# Substitutions in a nanobody against a Pirellulaceae signal peptide protein

The target is a signal peptide protein from Pirellulaceae, possibly a single domain of it: MEGTVSLNGKPYDDAAVMFLDSSTGQAAGTDIGDGGQFALKDPIPTGTYNVYLAPKTVPMEEGSPEAVKIDESVPEKYWNETTTDIQAVVSEGENSVTIELMKS

The starting binder is a nanobody: QVQLQESGGGLVQPGGSLRLSCAASGLTSIPKHMSWYRQAPGKERELVATTYSLGGATQYADSVKGRFTISRDNAKNTVSLQMNSLKPEDTAVYYCNLERLERRYTYYYWGQGTQVTVSS

Here is the predicted structure of the unmutated complex.
């Protein structure tokens, strides 16, 4: 599966995009690249996935807590799998999805 | 304050099994992601498996698929990693990681690590 991420119609690349199907227990994710482009490394099962964001960088230093500020320009609801309202439907064959994040 | 404590590491022969456990204390909410990472000598720390807060969803590194199983118990704030069919290349320090989103920050917590050695 591959696709694009935009924020208010402009390419968005300051996150990883995550996909989670709560009915099947399947999950996938990847960093969003230049131009808002992403491509999953491996095929994912067919289903309906909640789409949300995560930080690209996980701090690898020992010691806790480490904190990464999420992008304030993106509504907080998109940063959690339980609050996002974006879904992607994965069907058999090739899947190209367009993910549109909207500021209110 | 949030603290993570790993256990269950040890020395095992190739083809053997181990079960790692990580107990989290001081949590004020259910964490978003709970994961196991590992670091072999001279290598970078790499993701092994992740479990998610919704639907019991999981993800695995290709090198461990079909051999390792991650699980979480939200009531006990525990994440476990069942490791079967162990290989010498699985030798590493295994670290528990916990991710929590709060007030516009993603917080990452790490345990101290537990050694797994697979050797004949």
């Amino acid at each position: 599966m591959e696709g694009t991420v935009s924020l208010n119609g402009k390419p968005y690349d300051d996150a990883a995009v995550m996909f989670l199907d709560s009915s099947t227990g399947q999950a996938a994710g990847t960093d969003i690249g230049d131009g808002g482009q992403f491509a999953l490394k491996d095929p994912i099962p067919t289903g309906t996935y909640n789409v949300y964001l995560a930080p690209k960088t996980v701090p690898m230093e020992e010691g806790s807590p480490e904190a990464v500020k999420i992008d304030e320009s993106v509504p907080e609801k998109y940063w959690n799998e339980t609050t996002t309202d974006i879904q992607a439907v994965v069907s058999e064959g090739e899947n190209s999805v367009t993910i549109e994040l909207m500021k209110s | 304050q949030v603290q993570l404590q790993e256990s269950g590491g040890g020395l095992v022969q190739p083809g053997g099994s181990l079960r790692l456990s990580c107990a989290a204390s001081g949590l004020t909410s259910i964490p978003k992601h709970m994961s196991w990472y590992r670091q072999a000598p001279g290598k970078e720390r790499e993701l092994v498996a992740t479990t998610y807060s919704l639907g019991g969803a999981t993800q695995y590194a290709d090198s461990v698929k079909g051999r390792f199983t991650i699980s979480r118990d939200n009531a006990k704030n525990t994440v476990s990693l069942q490791m079967n069919s162990l290989k010498p290349e699985d030798t590493a320090v295994y670290y528990c990681n916990l991710e929590r989103l709060e007030r516009r920050y993603t917080y990452y917590y790490w345990g101290q690590g537990t050694q797994v050695t697979v050797s004949s």

The site includes the target's strand residues Met18, Leu20 and Ala27, its stretch from Pro55 to Glu72, and its Tyr52, Trp79 and Glu81. The binder's three CDR loops and part of its framework face this surface. Numbering is sequential along each chain and follows no antibody scheme.

All structures and binding changes here are computed, not measured. Each trial is compared with the parent sequence, the best design so far.

## Trial 1

Would Tyr52Phe in the binder disrupt binding? No, it is predicted to enhance it, and it enters the parent sequence. Either CDR2 ring rests against the target's Met18, Leu20 and Ala27. The contacts do not explain the gain, though losing a hydroxyl may suit these nonpolar neighbours.

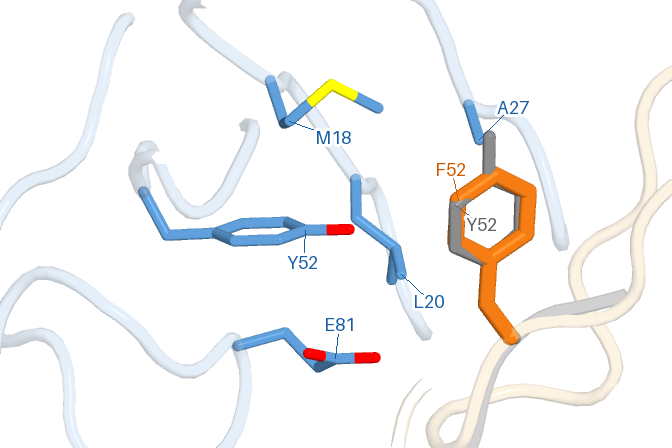
Tyr52Phe near target Met18, Leu20, Ala27, Tyr52 and Glu81, with the old side chain gray, the new orange and the target blue. Only one of the repeated predictions is pictured each time, with dashes for its possible hydrogen bonds; the text follows the consensus of the predictions, so the two can differ.

## Trial 2

Which way does Arg104Gly move predicted binding? Downward, so arginine stays. Glycine keeps this CDR3 position's backbone hydrogen bond to target Ile70 but loses the packing against Ile70 and Glu72. The binder's Lys32 and His33 also lose their hold on target Tyr52. The missing side chain and added flexibility may both contribute.

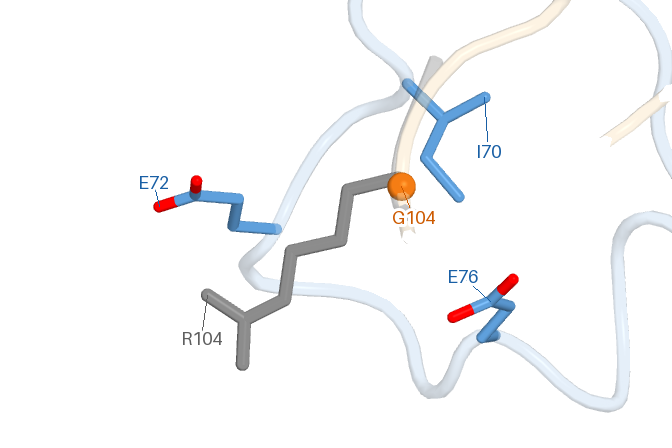
Arg104Gly with target Ile70, Glu72 and Glu76.

## Trial 3

Do Ala57Tyr and Tyr105Thr cost us anything? Yes, the predicted loss is large, and neither is kept. In the parent sequence, CDR2's Ala57 sits against target Leu20 and Gly25, and CDR3's Tyr105 against Ala67 and Lys69. The variant cannot be placed reliably. Crowding at 57 and lost surface at 105 are both plausible causes.

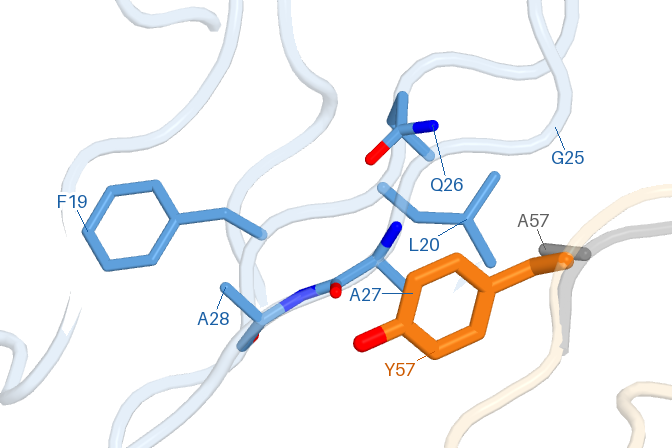
Ala57Tyr laid onto the earlier design's pose, with target Phe19, Leu20 and Gly25 through Ala28.

## Trial 4

Is Gln59Val likely to make the binder stickier? No, it is predicted to be less sticky, and is dropped. CDR2's glutamine only grazes target Ala27, Ala28 and Gly29, whereas valine settles against Ala27. That closer contact leaves the loss unexplained; perhaps a polar group suits this strand's backbone better.

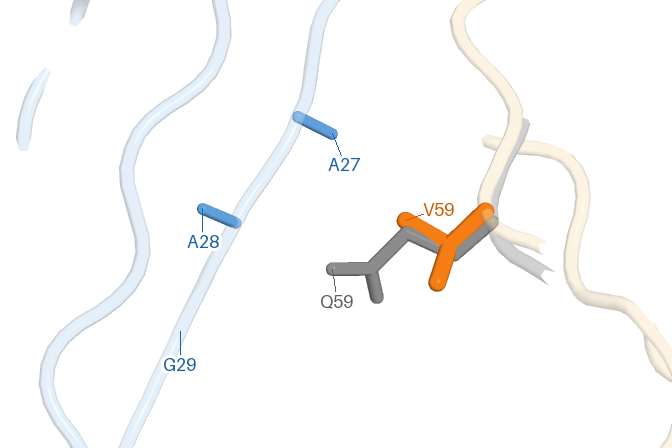
Gln59Val with target Ala27, Ala28 and Gly29.

## Trial 5

Does Ser53Asp leave binding better or worse? Worse, by prediction, so serine stays. This CDR2 serine hydrogen-bonds to target Glu81 through both backbone and side chain. Aspartate hardly reaches Glu81, probably because like charges repel. The binder's His33 picks up a bond to Glu81, but its Lys32 loses hold of target Tyr52, Leu53 and Trp79.

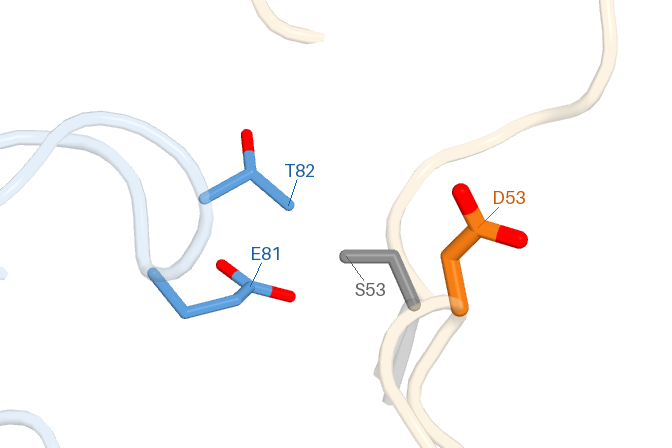
Ser53Asp with target Glu81 and Thr82.

## Trial 6

Would Thr106Gly disrupt binding? Yes, severely in the prediction, and it is discarded. CDR3's threonine lies against target Pro55 and makes a backbone hydrogen bond with Val68. With glycine, no dependable arrangement emerges. A branched side chain probably both fills space and keeps the backbone extended for pairing.

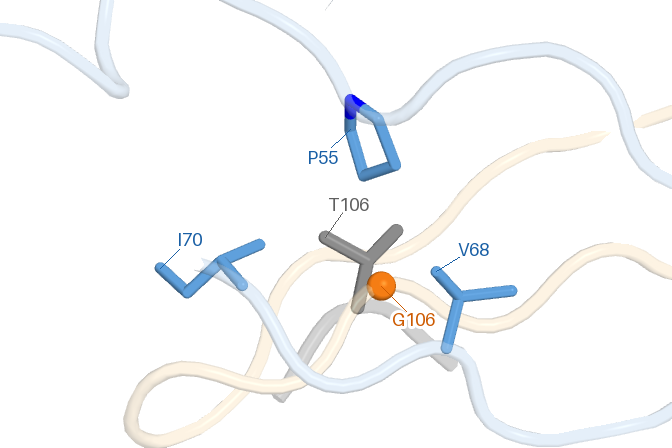
Thr106Gly with target Pro55, Val68 and Ile70.

## Trial 7

In which direction does Arg100Val shift predicted binding? Upward, and it joins the parent sequence. Neither residue at this CDR3 position touches the target consistently, so the contacts offer no explanation. Valine might favor a useful loop shape.

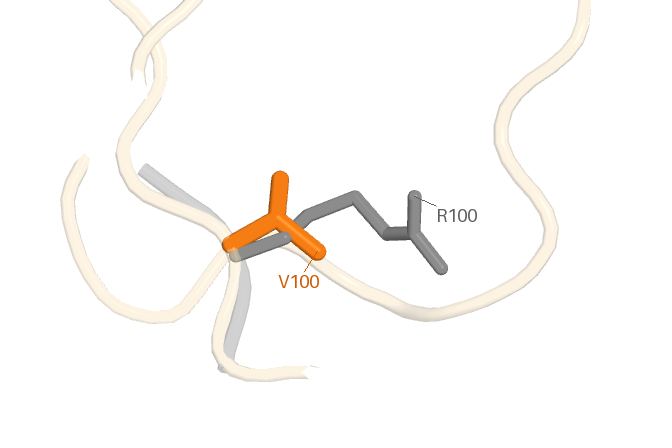
Arg100Val, with no target residue close enough to be drawn.

## Trial 8

Is there a cost to Ser53Thr with Arg103Ser? Yes, predicted binding falls, and both are dropped. Threonine in CDR2 keeps the backbone bond to target Glu81, but trades the side-chain bond for packing against Glu81 and Thr82. CDR3's Arg103 only skims target Ile70 and Glu76, and serine only Glu76. The lost bond is a likely cause, though the pair cannot be separated.

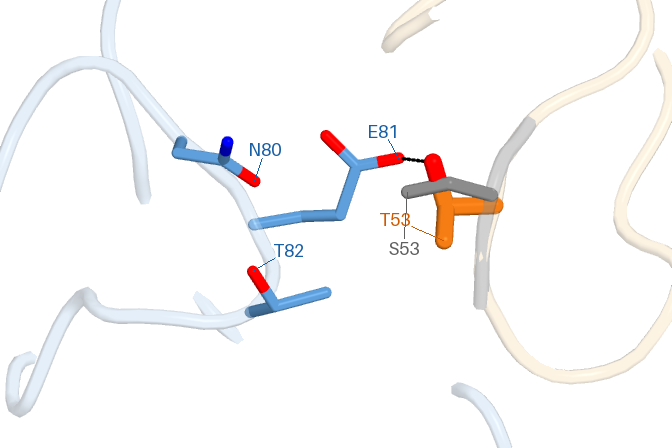
Ser53Thr with target Asn80, Glu81 and Thr82.

## Trial 9

Are Lys32Gln and Thr106Ile likely to make the binder stickier? Yes, stickier in the prediction, and both enter the parent sequence. In CDR1, glutamine gives up lysine's contacts with target Tyr52 and Leu53, keeps the hydrogen bond to Trp79's backbone and adds one to Asn80. In CDR3, isoleucine retains the Pro55 contact and Val68 backbone bond while also reaching Ile70. Either the new polar partner or the fuller nonpolar fit could be responsible.

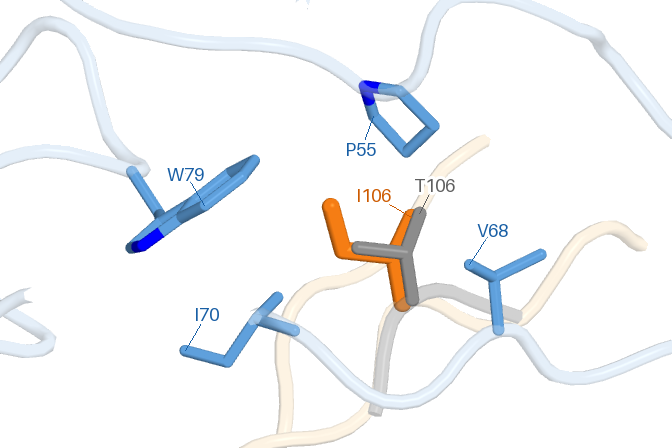
Thr106Ile with target Pro55, Val68, Ile70 and Trp79.

## Trial 10

Do Ser53Asp and Tyr107Trp leave binding better or worse? Far worse, as modelled, and neither is kept. Aspartate again forfeits serine's hydrogen bonds to target Glu81. In CDR3, tryptophan extends tyrosine's contact with target Ala67 to Pro65. Aspartate was unfavorable alone, so it probably contributes; tryptophan's own effect is unknown.

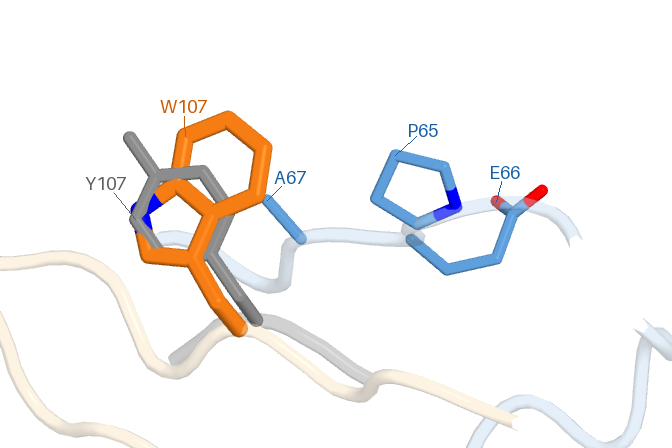
Tyr107Trp with target Pro65, Glu66 and Ala67.

## Trial 11

Would Gln32His with His33Trp disrupt binding? Yes, the predicted disruption is large, and both are rejected. Histidine at 32 loses glutamine's bonds to target Trp79 and Asn80. Its CDR1 neighbour His33 both leaned on and hydrogen-bonded to target Tyr52; tryptophan instead lies against Asn80 and Glu81, bonding to the latter. The new contacts apparently cannot replace the old.

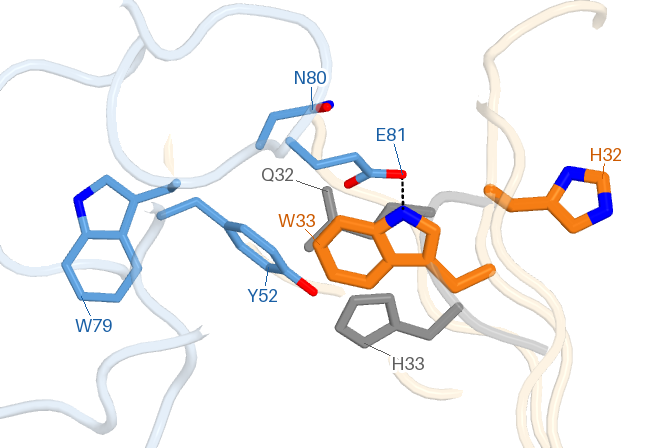
His33Trp and Gln32His with target Tyr52, Trp79, Asn80 and Glu81.

## Trial 12

Which way does Arg103Lys move predicted binding? Neither way appreciably, so the parent sequence stands. Both CDR3 residues are positively charged and merely brush target Glu76, which suggests little depends on the choice between them.

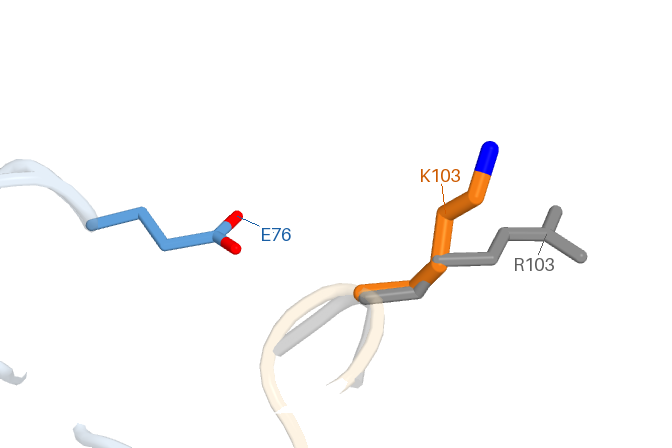
Arg103Lys with target Glu76.

## Trial 13

Does His33Ile cost us anything? Yes, a great deal of predicted binding, so histidine stays. Isoleucine cannot make the CDR1 hydrogen bond to target Tyr52 and scarcely touches that residue. Nonpolar bulk seems a poor replacement for a flat, polar ring.

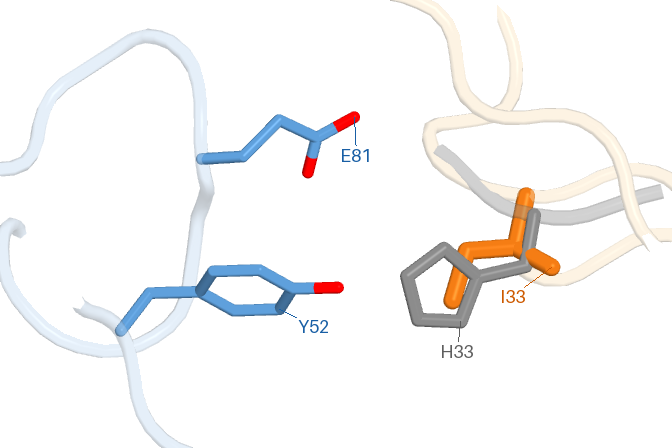
His33Ile with target Tyr52 and Glu81.

## Trial 14

Is His33Arg likely to make the binder stickier? No, it is predicted to be far less sticky, and is dropped. Arginine abandons target Tyr52 and only grazes Met18. Elsewhere, the binder's Arg45 gains a salt bridge to target Glu62, while its Leu101 trades Ile70 for Asn80. The ability to hydrogen-bond appears insufficient at 33 without histidine's size and shape.

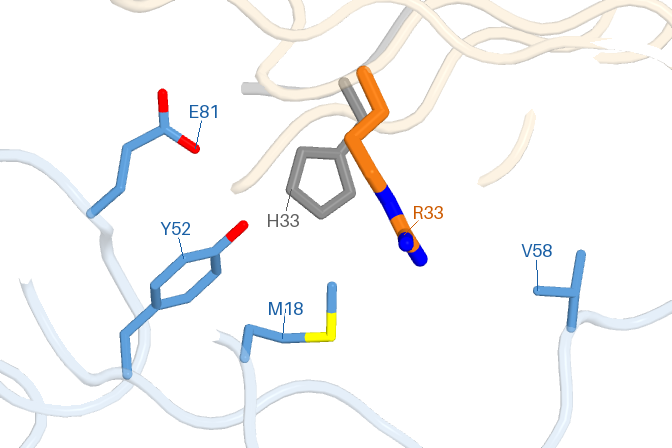
His33Arg with target Met18, Tyr52, Val58 and Glu81.

## Trial 15

Do Phe52Asn and Arg104Lys leave binding better or worse? Much worse, by prediction, and neither is kept. Asparagine retains target Leu20 but loses Met18 and Ala27, and its CDR2 neighbours Leu54 and Ala57 shed contacts too. CDR3's lysine keeps the backbone bond to target Ile70 but exchanges packing there for a salt bridge with Glu72. Losing the aromatic ring is a plausible cause, though it is not isolated.

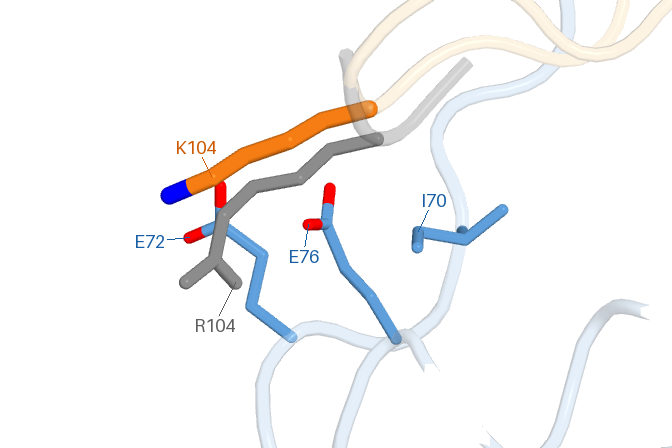
Arg104Lys with target Ile70, Glu72 and Glu76.

## Trial 16

Would Phe52Tyr with Tyr107Leu disrupt binding? No, predicted binding looks about equal, and the parent sequence stands. Tyrosine in CDR2 keeps target Leu20 and Ala27 but slips from Met18, while leucine in CDR3 still covers Ala67. Since phenylalanine did better than tyrosine earlier, the substitutions might offset each other.

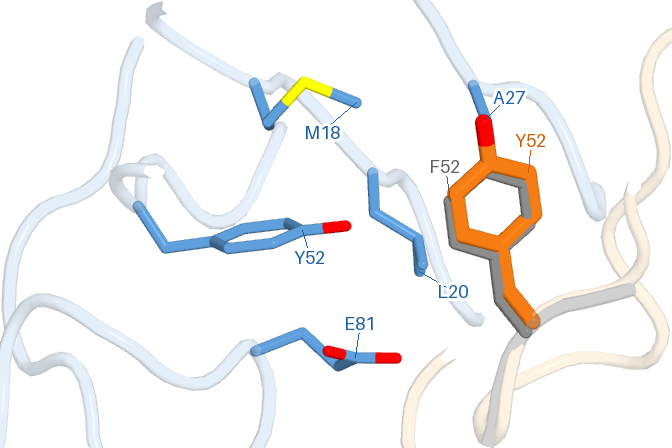
Phe52Tyr with target Met18, Leu20, Ala27, Tyr52 and Glu81.

## Trial 17

In which direction does Phe52Arg shift predicted binding? Sharply downward, so phenylalanine stays. Arginine keeps target Leu20 but leaves Met18 and Ala27, forming a salt bridge with Glu81 and a hydrogen bond to target Tyr52. The binder's His33 loses that tyrosine, and its Ser53 loses the backbone bond to Glu81. Arginine seems to take its neighbours' partners while uncovering the nonpolar patch.

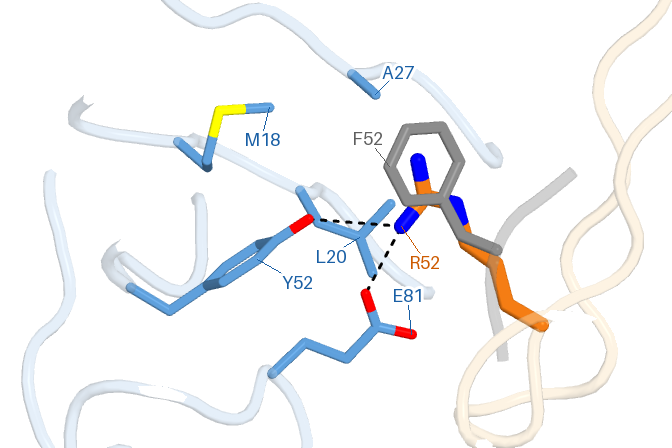
Phe52Arg with target Met18, Leu20, Ala27, Tyr52 and Glu81.

## What this target wants

The best design carries Lys32Gln, Tyr52Phe, Arg100Val and Thr106Ile: QVQLQESGGGLVQPGGSLRLSCAASGLTSIPQHMSWYRQAPGKERELVATTFSLGGATQYADSVKGRFTISRDNAKNTVSLQMNSLKPEDTAVYYCNLEVLERRYIYYYWGQGTQVTVSS

It is predicted to bind far better than the start, with moderate confidence in the modelled interface.

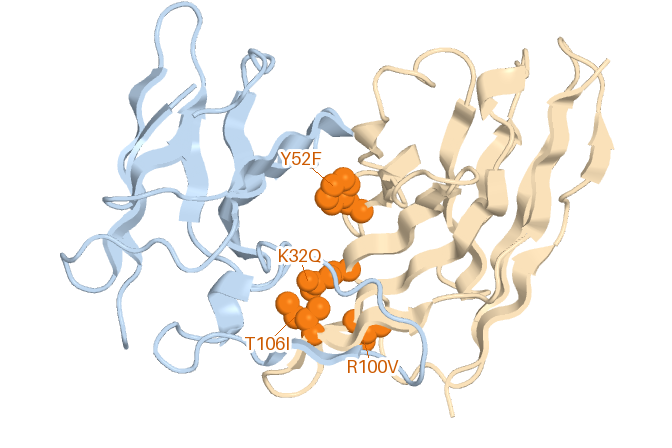
The final complex, with the target pale blue, the binder pale orange and side chains that differ from the start as orange spheres.

The predictions favor an aromatic ring at binder position 52, preferably phenylalanine, over the target's Met18, Leu20 and Ala27. Nearby, they favor precise polar partners: His33 for target Tyr52, Ser53 for Glu81, and glutamine over valine at 59.

Along CDR3, they favor backbone pairing with target Glu66, Val68 and Ile70, supported by substantial side chains at 104 and a branched one at 106. Ile106 and Gln32 are favored as a pair, and Val100 helps without steady contact. Position 103 accepts arginine or lysine. The binder's Leu101, Tyr108 and framework residues around target Met60 also carry the interface, but remain untested.

The predictions argue against glycine at 104 or 106, an acid at 53, arginine at 52, and replacing His33. A new salt bridge is unlikely to repay lost nonpolar packing and displaced hydrogen bonds.